# Reading a nanobody interface through its substitutions

The target is a plasmid stabilization protein from Bacteroidota, possibly a single domain of it.

Target sequence: MGFTVIIKQSAQKQISKLPVAYQNKVKQVILALEKQPRPHGYIKLTGTDNIYRIRVGVYRIVYEIADKHLLIYIFDVEHRKDAYR

Starting nanobody, numbered sequentially rather than by an antibody scheme: QVQLVQSGGGLVQAGGSLRLSCAASVRVSNFYSVGWYRQAPGKQRELVADITMIGRPNYADSGKGRFTISRDNAKNTVYLQMNRLKPEDTAVYYCHALYSSGGIRRAWGQGTQVTVSS

Predicted complex (target, then binder):
Amino acid sequence: MGFTVIIKQSAQKQISKLPVAYQNKVKQVILALEKQPRPHGYIKLTGTDNIYRIRVGVYRIVYEIADKHLLIYIFDVEHRKDAYR
Amino acid sequence: QVQLVQSGGGLVQAGGSLRLSCAASVRVSNFYSVGWYRQAPGKQRELVADITMIGRPNYADSGKGRFTISRDNAKNTVYLQMNRLKPEDTAVYYCHALYSSGGIRRAWGQGTQVTVSS
Repeated sequence: MGFTVIIKQSAQKQISKLPVAYQNKVKQVILALEKQPRPHGYIKLTGTDNIYRIRVGVYRIVYEIADKHLLIYIFDVEHRKDAYR
Repeated sequence: QVQLVQSGGGLVQAGGSLRLSCAASVRVSNFYSVGWYRQAPGKQRELVADITMIGRPNYADSGKGRFTISRDNAKNTVYLQMNRLKPEDTAVYYCHALYSSGGIRRAWGQGTQVTVSS
């Protein structure tokens, strides 16, 4: 029994704006979270209870895991080099 | 950057209640997480409660069942209702937000003293 993934509408819009190849890669990574919510390369955001990020190429996915409810919420899909600033 | 302005706090007898408020300069619904940490003398700052972007509250064990966090998106304000306060709850309480702005960023409020007398 795996997790149910919910993608916030804002994150769905972010995904739709990615290059098509990355749209597919990001969707595959998100789907895989249903079976493994903490895949290799995950990072828990310090100071939070259950907020995580994972990398897909130059993008990152920020998400929350609700372990007790077997739910995953996808908050953002953004370019990870935002810190070019 | 993001500004968090706290209000509430003060001195209260054990068993009493206080409500902390944290007003943000931006939409609180856009924070990945917003809530409170506390730091007692001689201890490290610890999470008390937060509420995530989806509106899901999370509580540390120390306040679970006694504390309630809520978010008012219209007022851009987050509240911590603290009931049945104990002397062990005495600490400086800090509002904290985790958000995106050219990377993953954090903001802290100015802190407010909560003192619970026995």

Every structure and every effect on binding described here is a computed prediction, not a measurement.

## CDR1 and its neighboring loops

Problem: Is Y32R, in the binder's CDR1, a neutral change for predicted binding?

Solution: No, it is predicted to be highly detrimental. Y32 lies against the target's strand residues V62, F75 and D76, and hydrogen-bonds to D76. With arginine, no reliable complex emerges. A positive charge might seem a good match for aspartate, but the flexible chain probably cannot replace a flat ring against valine and phenylalanine. The starting sequence remains the working design.

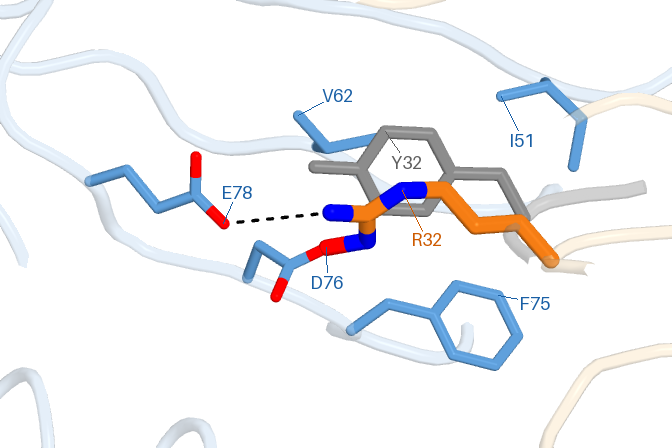
Y32R beside target residues I51, V62, F75, D76 and E78, with the old side chain gray, the new one orange and the target's residues blue. Each close-up shows one of several predicted models, with close polar atoms joined by dashes; the text follows the consensus of the predictions, so the two can differ.

Problem: If N30D were made in CDR1, would you expect a stronger or weaker binder?

Solution: Neither; predicted binding is comparable to before. Neither asparagine nor aspartate keeps a steady contact with the target, so the added charge seems to have little to act on. Elsewhere, the binder's R106 gains packing against target T46, without evident benefit. The substitution is not kept.

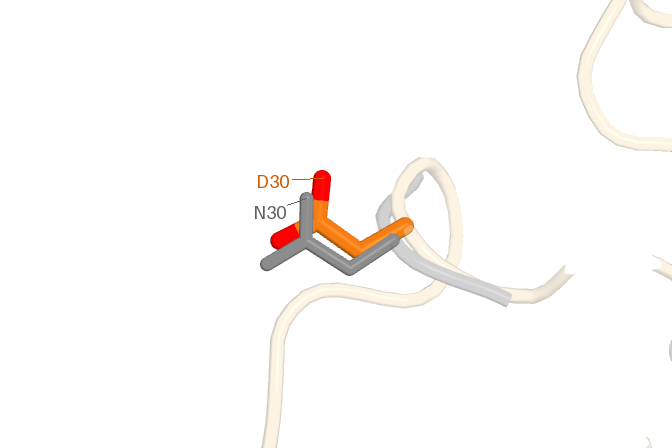
N30D, with no target residue near enough to be drawn.

Problem: Do Y32W in CDR1, with G102E and I104V in CDR3, leave predicted binding better or worse than in the working design?

Solution: Much worse, and the complex cannot be modelled with confidence. Tryptophan is aromatic, but bulkier than Y32 and without its hydroxyl. Binder G102 only grazes target D82 and A83, so glutamate could put like charges close together. Valine shortens I104, which rests on target L45 and R60. Any of these could be responsible, and none is kept.

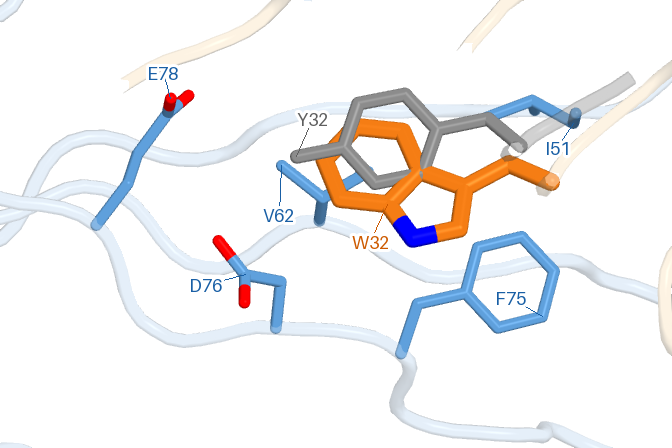
Y32W with target residues I51, V62, F75, D76 and E78.

## Side chains of the three CDRs

Problem: Are M53A in CDR2, with L98S and R106S in CDR3, neutral for predicted binding?

Solution: No, the predicted loss is large, and the binder finds no dependable position. In the working design, M53 packs against target K8 and F75, L98 meets target L45, and R106 hydrogen-bonds to the backbone of target T46. Shrinking all three plausibly removes too much contact surface, though their separate costs are unknown. The set is dropped.

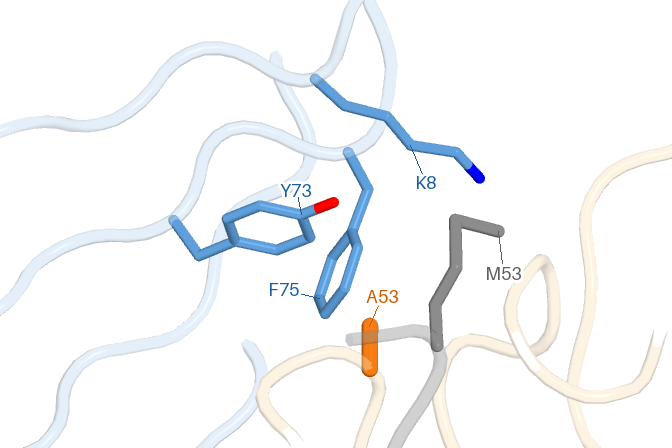
M53A near target residues K8, Y73 and F75.

Problem: With Y32F, R56N and I104L, one in each CDR, would you expect a stronger or weaker binder?

Solution: Far weaker, by prediction, with no trustworthy arrangement of the two proteins. Phenylalanine keeps the ring of Y32 but cannot hydrogen-bond to target D76. Leucine moves the branch of I104, which lies against target L45 and R60, while asparagine replaces an arginine that only brushes target E64 and A66. The missing hydroxyl is a suspect, but this design does not isolate it. All three are discarded.

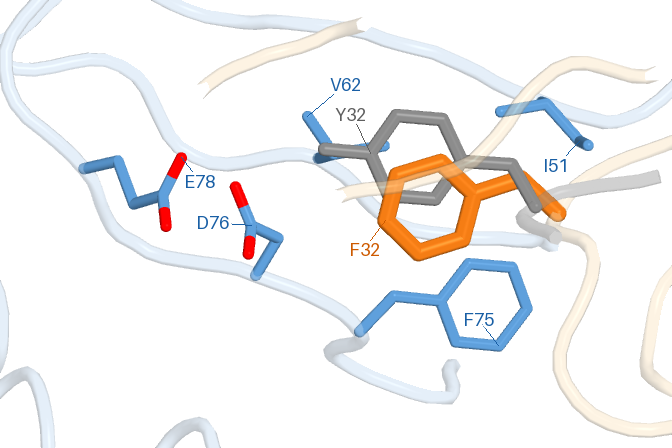
Y32F among target residues I51, V62, F75, D76 and E78.

Problem: Does I104V alone leave predicted binding better or worse?

Solution: Worse. In CDR3, isoleucine reaches both L45 and R60 of the target, whereas valine, one carbon smaller, retains only L45. The lost packing may explain the cost in this setting, although it does not establish that the position always needs isoleucine. I104 stays in the working design.

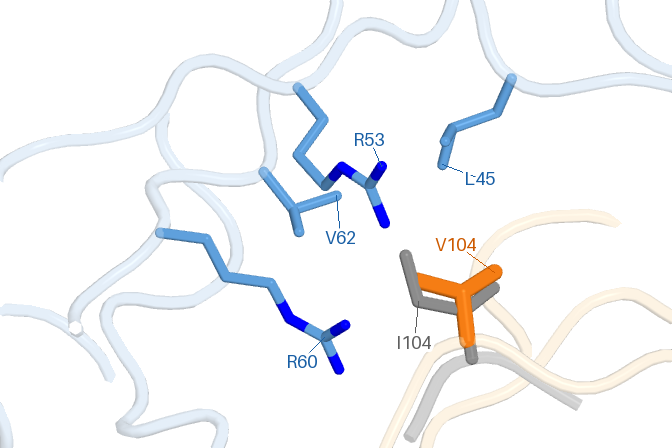
I104V with target residues L45, R53, R60 and V62.

Problem: Is L98R, in CDR3, a neutral change as far as predicted binding goes?

Solution: No, it is expected to be very damaging. L98 makes a nonpolar contact with L45 in a target loop, and with arginine the predicted docking becomes uncertain. A long, charged side chain probably suits this greasy spot poorly, since burying a charge means stripping away its water. Leucine is retained.

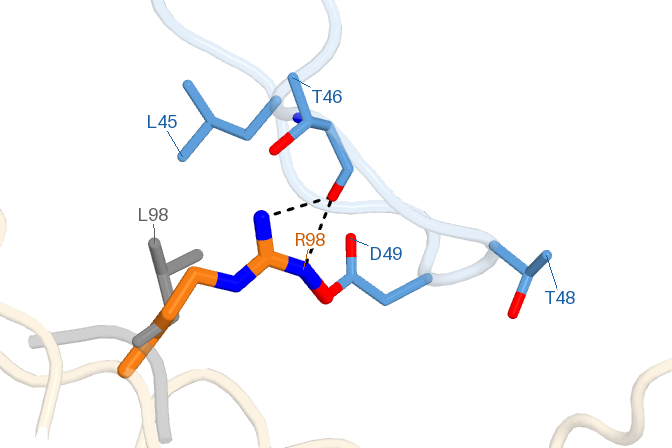
L98R beside target residues L45, T46, T48 and D49.

Problem: If R56T were made in CDR2, would you expect a stronger or weaker binder?

Solution: Stronger, in the prediction. Arginine makes only glancing contact with E64 and A66 on a target strand, while threonine forms a hydrogen bond to E64. A short side chain with a well-placed hydroxyl may fit here more easily than a long, mobile one, even one of complementary charge. R56T joins the working design.

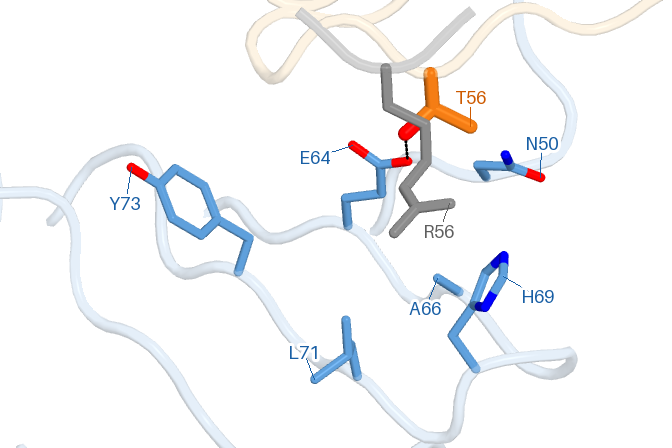
R56T near target residues N50, E64, A66 and Y73.

Problem: Tell me whether Y32N, in CDR1, leaves predicted binding better or worse than in the working design.

Solution: Much worse, with no convincing bound structure. Asparagine can donate a hydrogen bond, but it is probably too short to reach target D76 while covering V62 and F75 as tyrosine does. Together with Y32R, this suggests that polarity alone cannot stand in for the ring. Y32 stays.

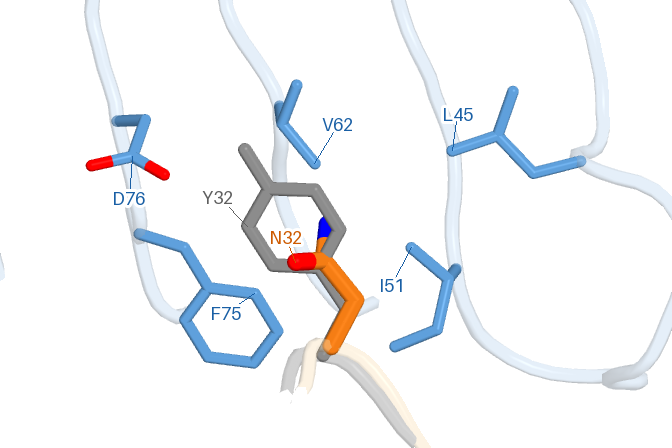
Y32N overlaid on the earlier design's pose, with target residues L45, I51, V62, F75 and D76.

Problem: Is G103N, in CDR3, neutral for predicted binding?

Solution: Yes, about neutral. Glycine just skims target R60, whereas asparagine hydrogen-bonds to the backbone of target D82, and the binder's S100 gains a hydrogen bond to R60. These bonds bring no clear advantage, perhaps because they replace equally good ones with water. The working design keeps G103.

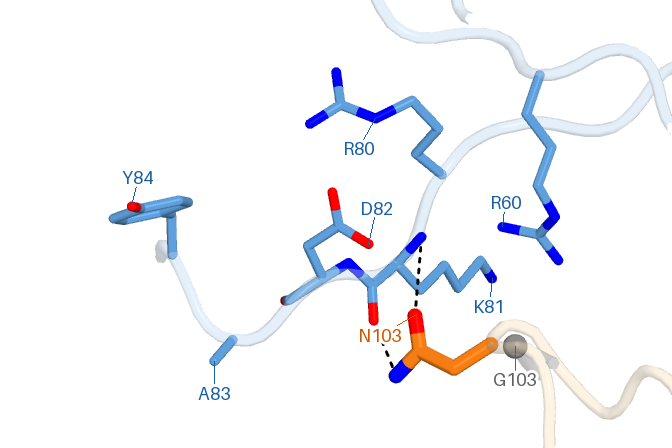
G103N beside target residues R60, K81, D82 and A83.

## Positions in and around CDR2

Problem: Would P57L, in CDR2, give a stronger or weaker predicted binder?

Solution: Stronger. Neither proline nor leucine holds a steady contact with the target, so the contacts do not explain the gain. Removing proline's backbone constraint might let the loop settle differently, but that is conjecture. P57L is carried forward alongside R56T.

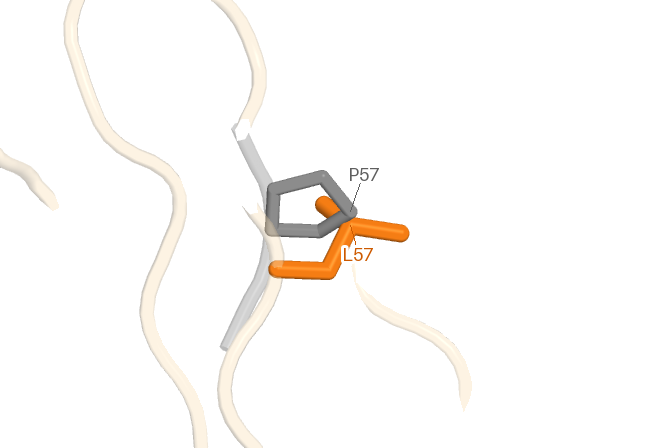
P57L, with no target residue within drawing range.

Problem: Do T56E in CDR2, with L98N and S101G in CDR3, leave predicted binding better or worse?

Solution: Far worse, and the binder's placement becomes unreliable. Glutamate replaces the threonine that hydrogen-bonds to target E64, inviting repulsion between two acids. Asparagine puts a polar group where L98 meets target L45. S101 has no lasting target contact, though glycine could loosen its loop. The effects cannot be separated, and none of the substitutions is adopted.

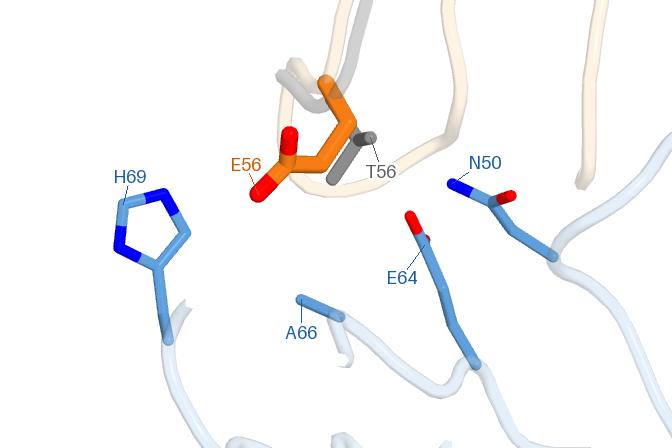
T56E with target residues N50, E64, A66 and H69.

## The outer loops, CDR1 and CDR3

Problem: Now that the working design carries R56T and P57L, is N30D neutral for predicted binding?

Solution: Yes, essentially neutral again. The binder's N30 now brushes target K8, but aspartate makes no steady contact, despite its opposite charge. A nearby lysine does not guarantee a salt bridge, and N30 is left as it is.

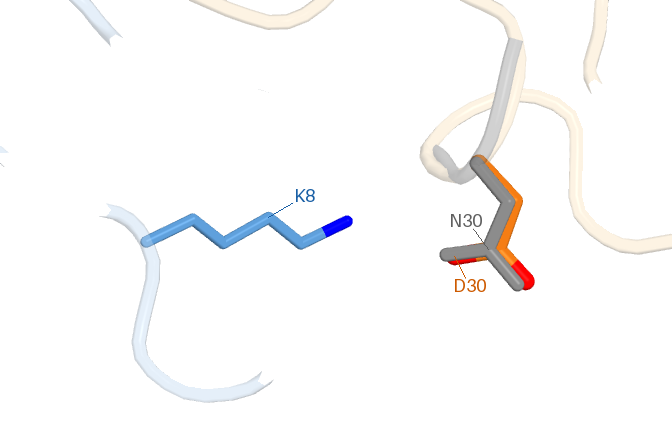
N30D near target residue K8.

Problem: If S100Y were made in CDR3, would you expect a stronger or weaker binder?

Solution: Weaker, according to the prediction. Serine hydrogen-bonds to target E78, while tyrosine packs against D76 and E78 without that bond. Elsewhere, binder N58 gains contact with target D49, and binder T52 loses contact with target I51. This acidic stretch of strand seems better served by a small hydroxyl-bearing residue than by a bulky ring. S100 stays.

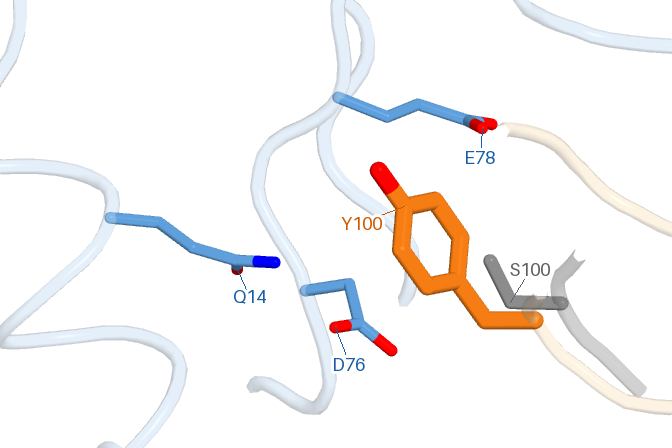
S100Y beside target residues Q14, D76 and E78.

## Facing the target's strands

Problem: Do M53Q and T56R in CDR2, with I104V in CDR3, leave predicted binding better or worse?

Solution: Much worse. Glutamine keeps methionine's packing on target F75 and hydrogen-bonds to K8 instead of packing against it. Arginine trades threonine's hydrogen bond for a salt bridge to target E64, and packs against A66. Valine keeps target L45 but loses R60 and V62, both of which I104 now reaches.

The new polar contacts look attractive, yet this design reverses a helpful substitution and repeats one that was costly alone. Those two may account for the decline, leaving the effect of M53Q unknown. The working design is unchanged.

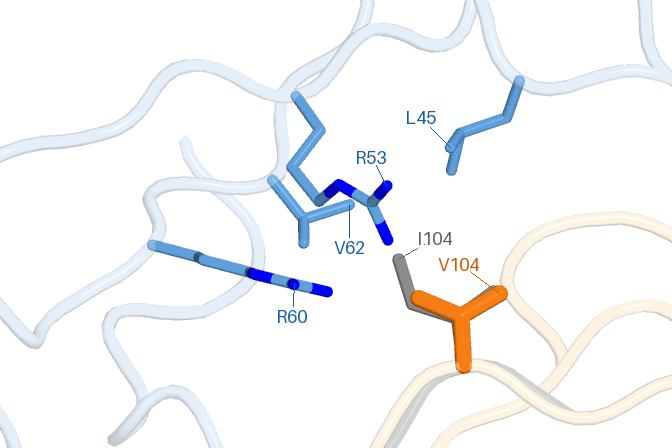
I104V among target residues L45, R53, R60 and V62.

Problem: Are S29E, M53R and I104T, one in each CDR, neutral for predicted binding?

Solution: No, together they are predicted to be beneficial. Binder position 29 has no steady target contact before or after. Arginine at binder position 53 still packs against target F75, presumably through its hydrocarbon stem, but gives up K8. T104 only grazes target L45, R53 and V62.

The gains in contact appear elsewhere. The binder's I54 forms a backbone hydrogen bond to target E64, N58 packs against target T48, and L98 reaches target I51, while T56 loses its bond to E64. The interface may have settled into a better fit, but no single substitution can be credited. All three enter the working design.

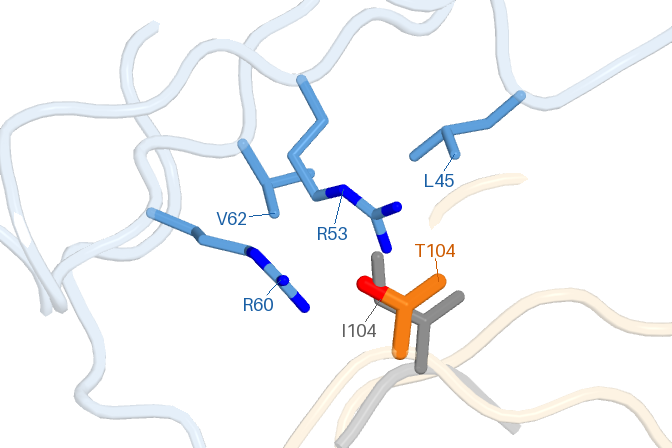
I104T with target residues L45, R53, R60 and V62.

Problem: With I54K, T56F and N58L, all in CDR2, would you expect a stronger or weaker binder?

Solution: The prediction is far weaker, with no well-defined complex. Lysine brings charge to where I54 packs against target E64, Y73 and F75. Phenylalanine adds bulk at T56, which lightly touches target N50 and E64. Leucine cannot make the side-chain hydrogen bonds available to N58, which bonds to target N50 and rests on T48. Each is a plausible cause, and the set is not kept.

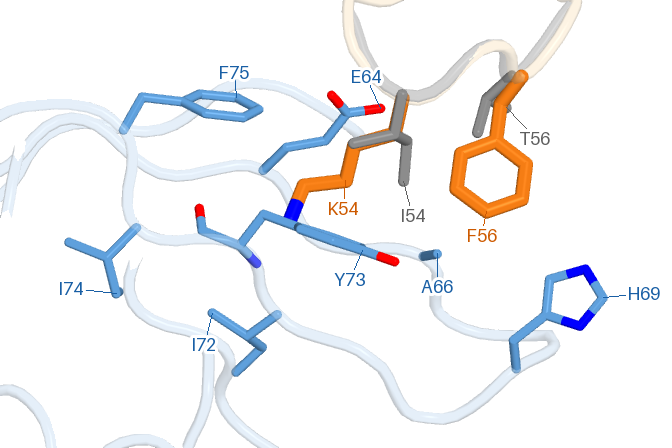
I54K and T56F overlaid on the earlier design's pose, with target residues including E64, A66, Y73 and F75.

## What this target wants

The best design carries S29E, M53R, R56T, P57L and I104T. Its interface is confidently modelled, and its predicted binding is far better than that of the starting nanobody.

Final sequence: QVQLVQSGGGLVQAGGSLRLSCAASVRVENFYSVGWYRQAPGKQRELVADITRIGTLNYADSGKGRFTISRDNAKNTVYLQMNRLKPEDTAVYYCHALYSSGGTRRAWGQGTQVTVSS

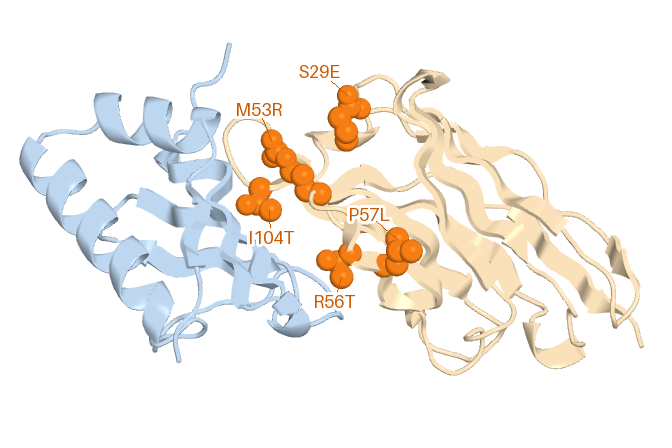
The final complex, with the target pale blue, the binder pale orange and the side chains that differ from the start as orange spheres.

The predictions favor tyrosine at binder position 32, covering target I51, V62 and F75 while hydrogen-bonding to D76. They also favor nonpolar L98 against target L45 and I51, and small, polar S100 bonded to target E78. In the final model, CDR3 adds hydrogen bonds from the G103 backbone to target E78 and from R106 to the backbone of target L45.

In CDR2, the favored design places the binder's R53 and I54 against target F75, with I54 also reaching Y73. T52 and the I54 backbone hydrogen-bond to target E64, and N58 to target N50, although none of these residues is tested alone. Threonine is preferred over arginine at binder position 56, and leucine over proline at 57. Position 104 appears to depend on context: valine is unfavorable alone, yet threonine belongs to the best combination.

The predictions argue against replacing the ring at binder position 32 with a charged or small polar group, putting arginine at 98, or placing a bulky ring at 100. They favor preserving the nonpolar packing and the hydrogen bonds around it, and show that an extra hydrogen bond or salt bridge does not by itself make a better design.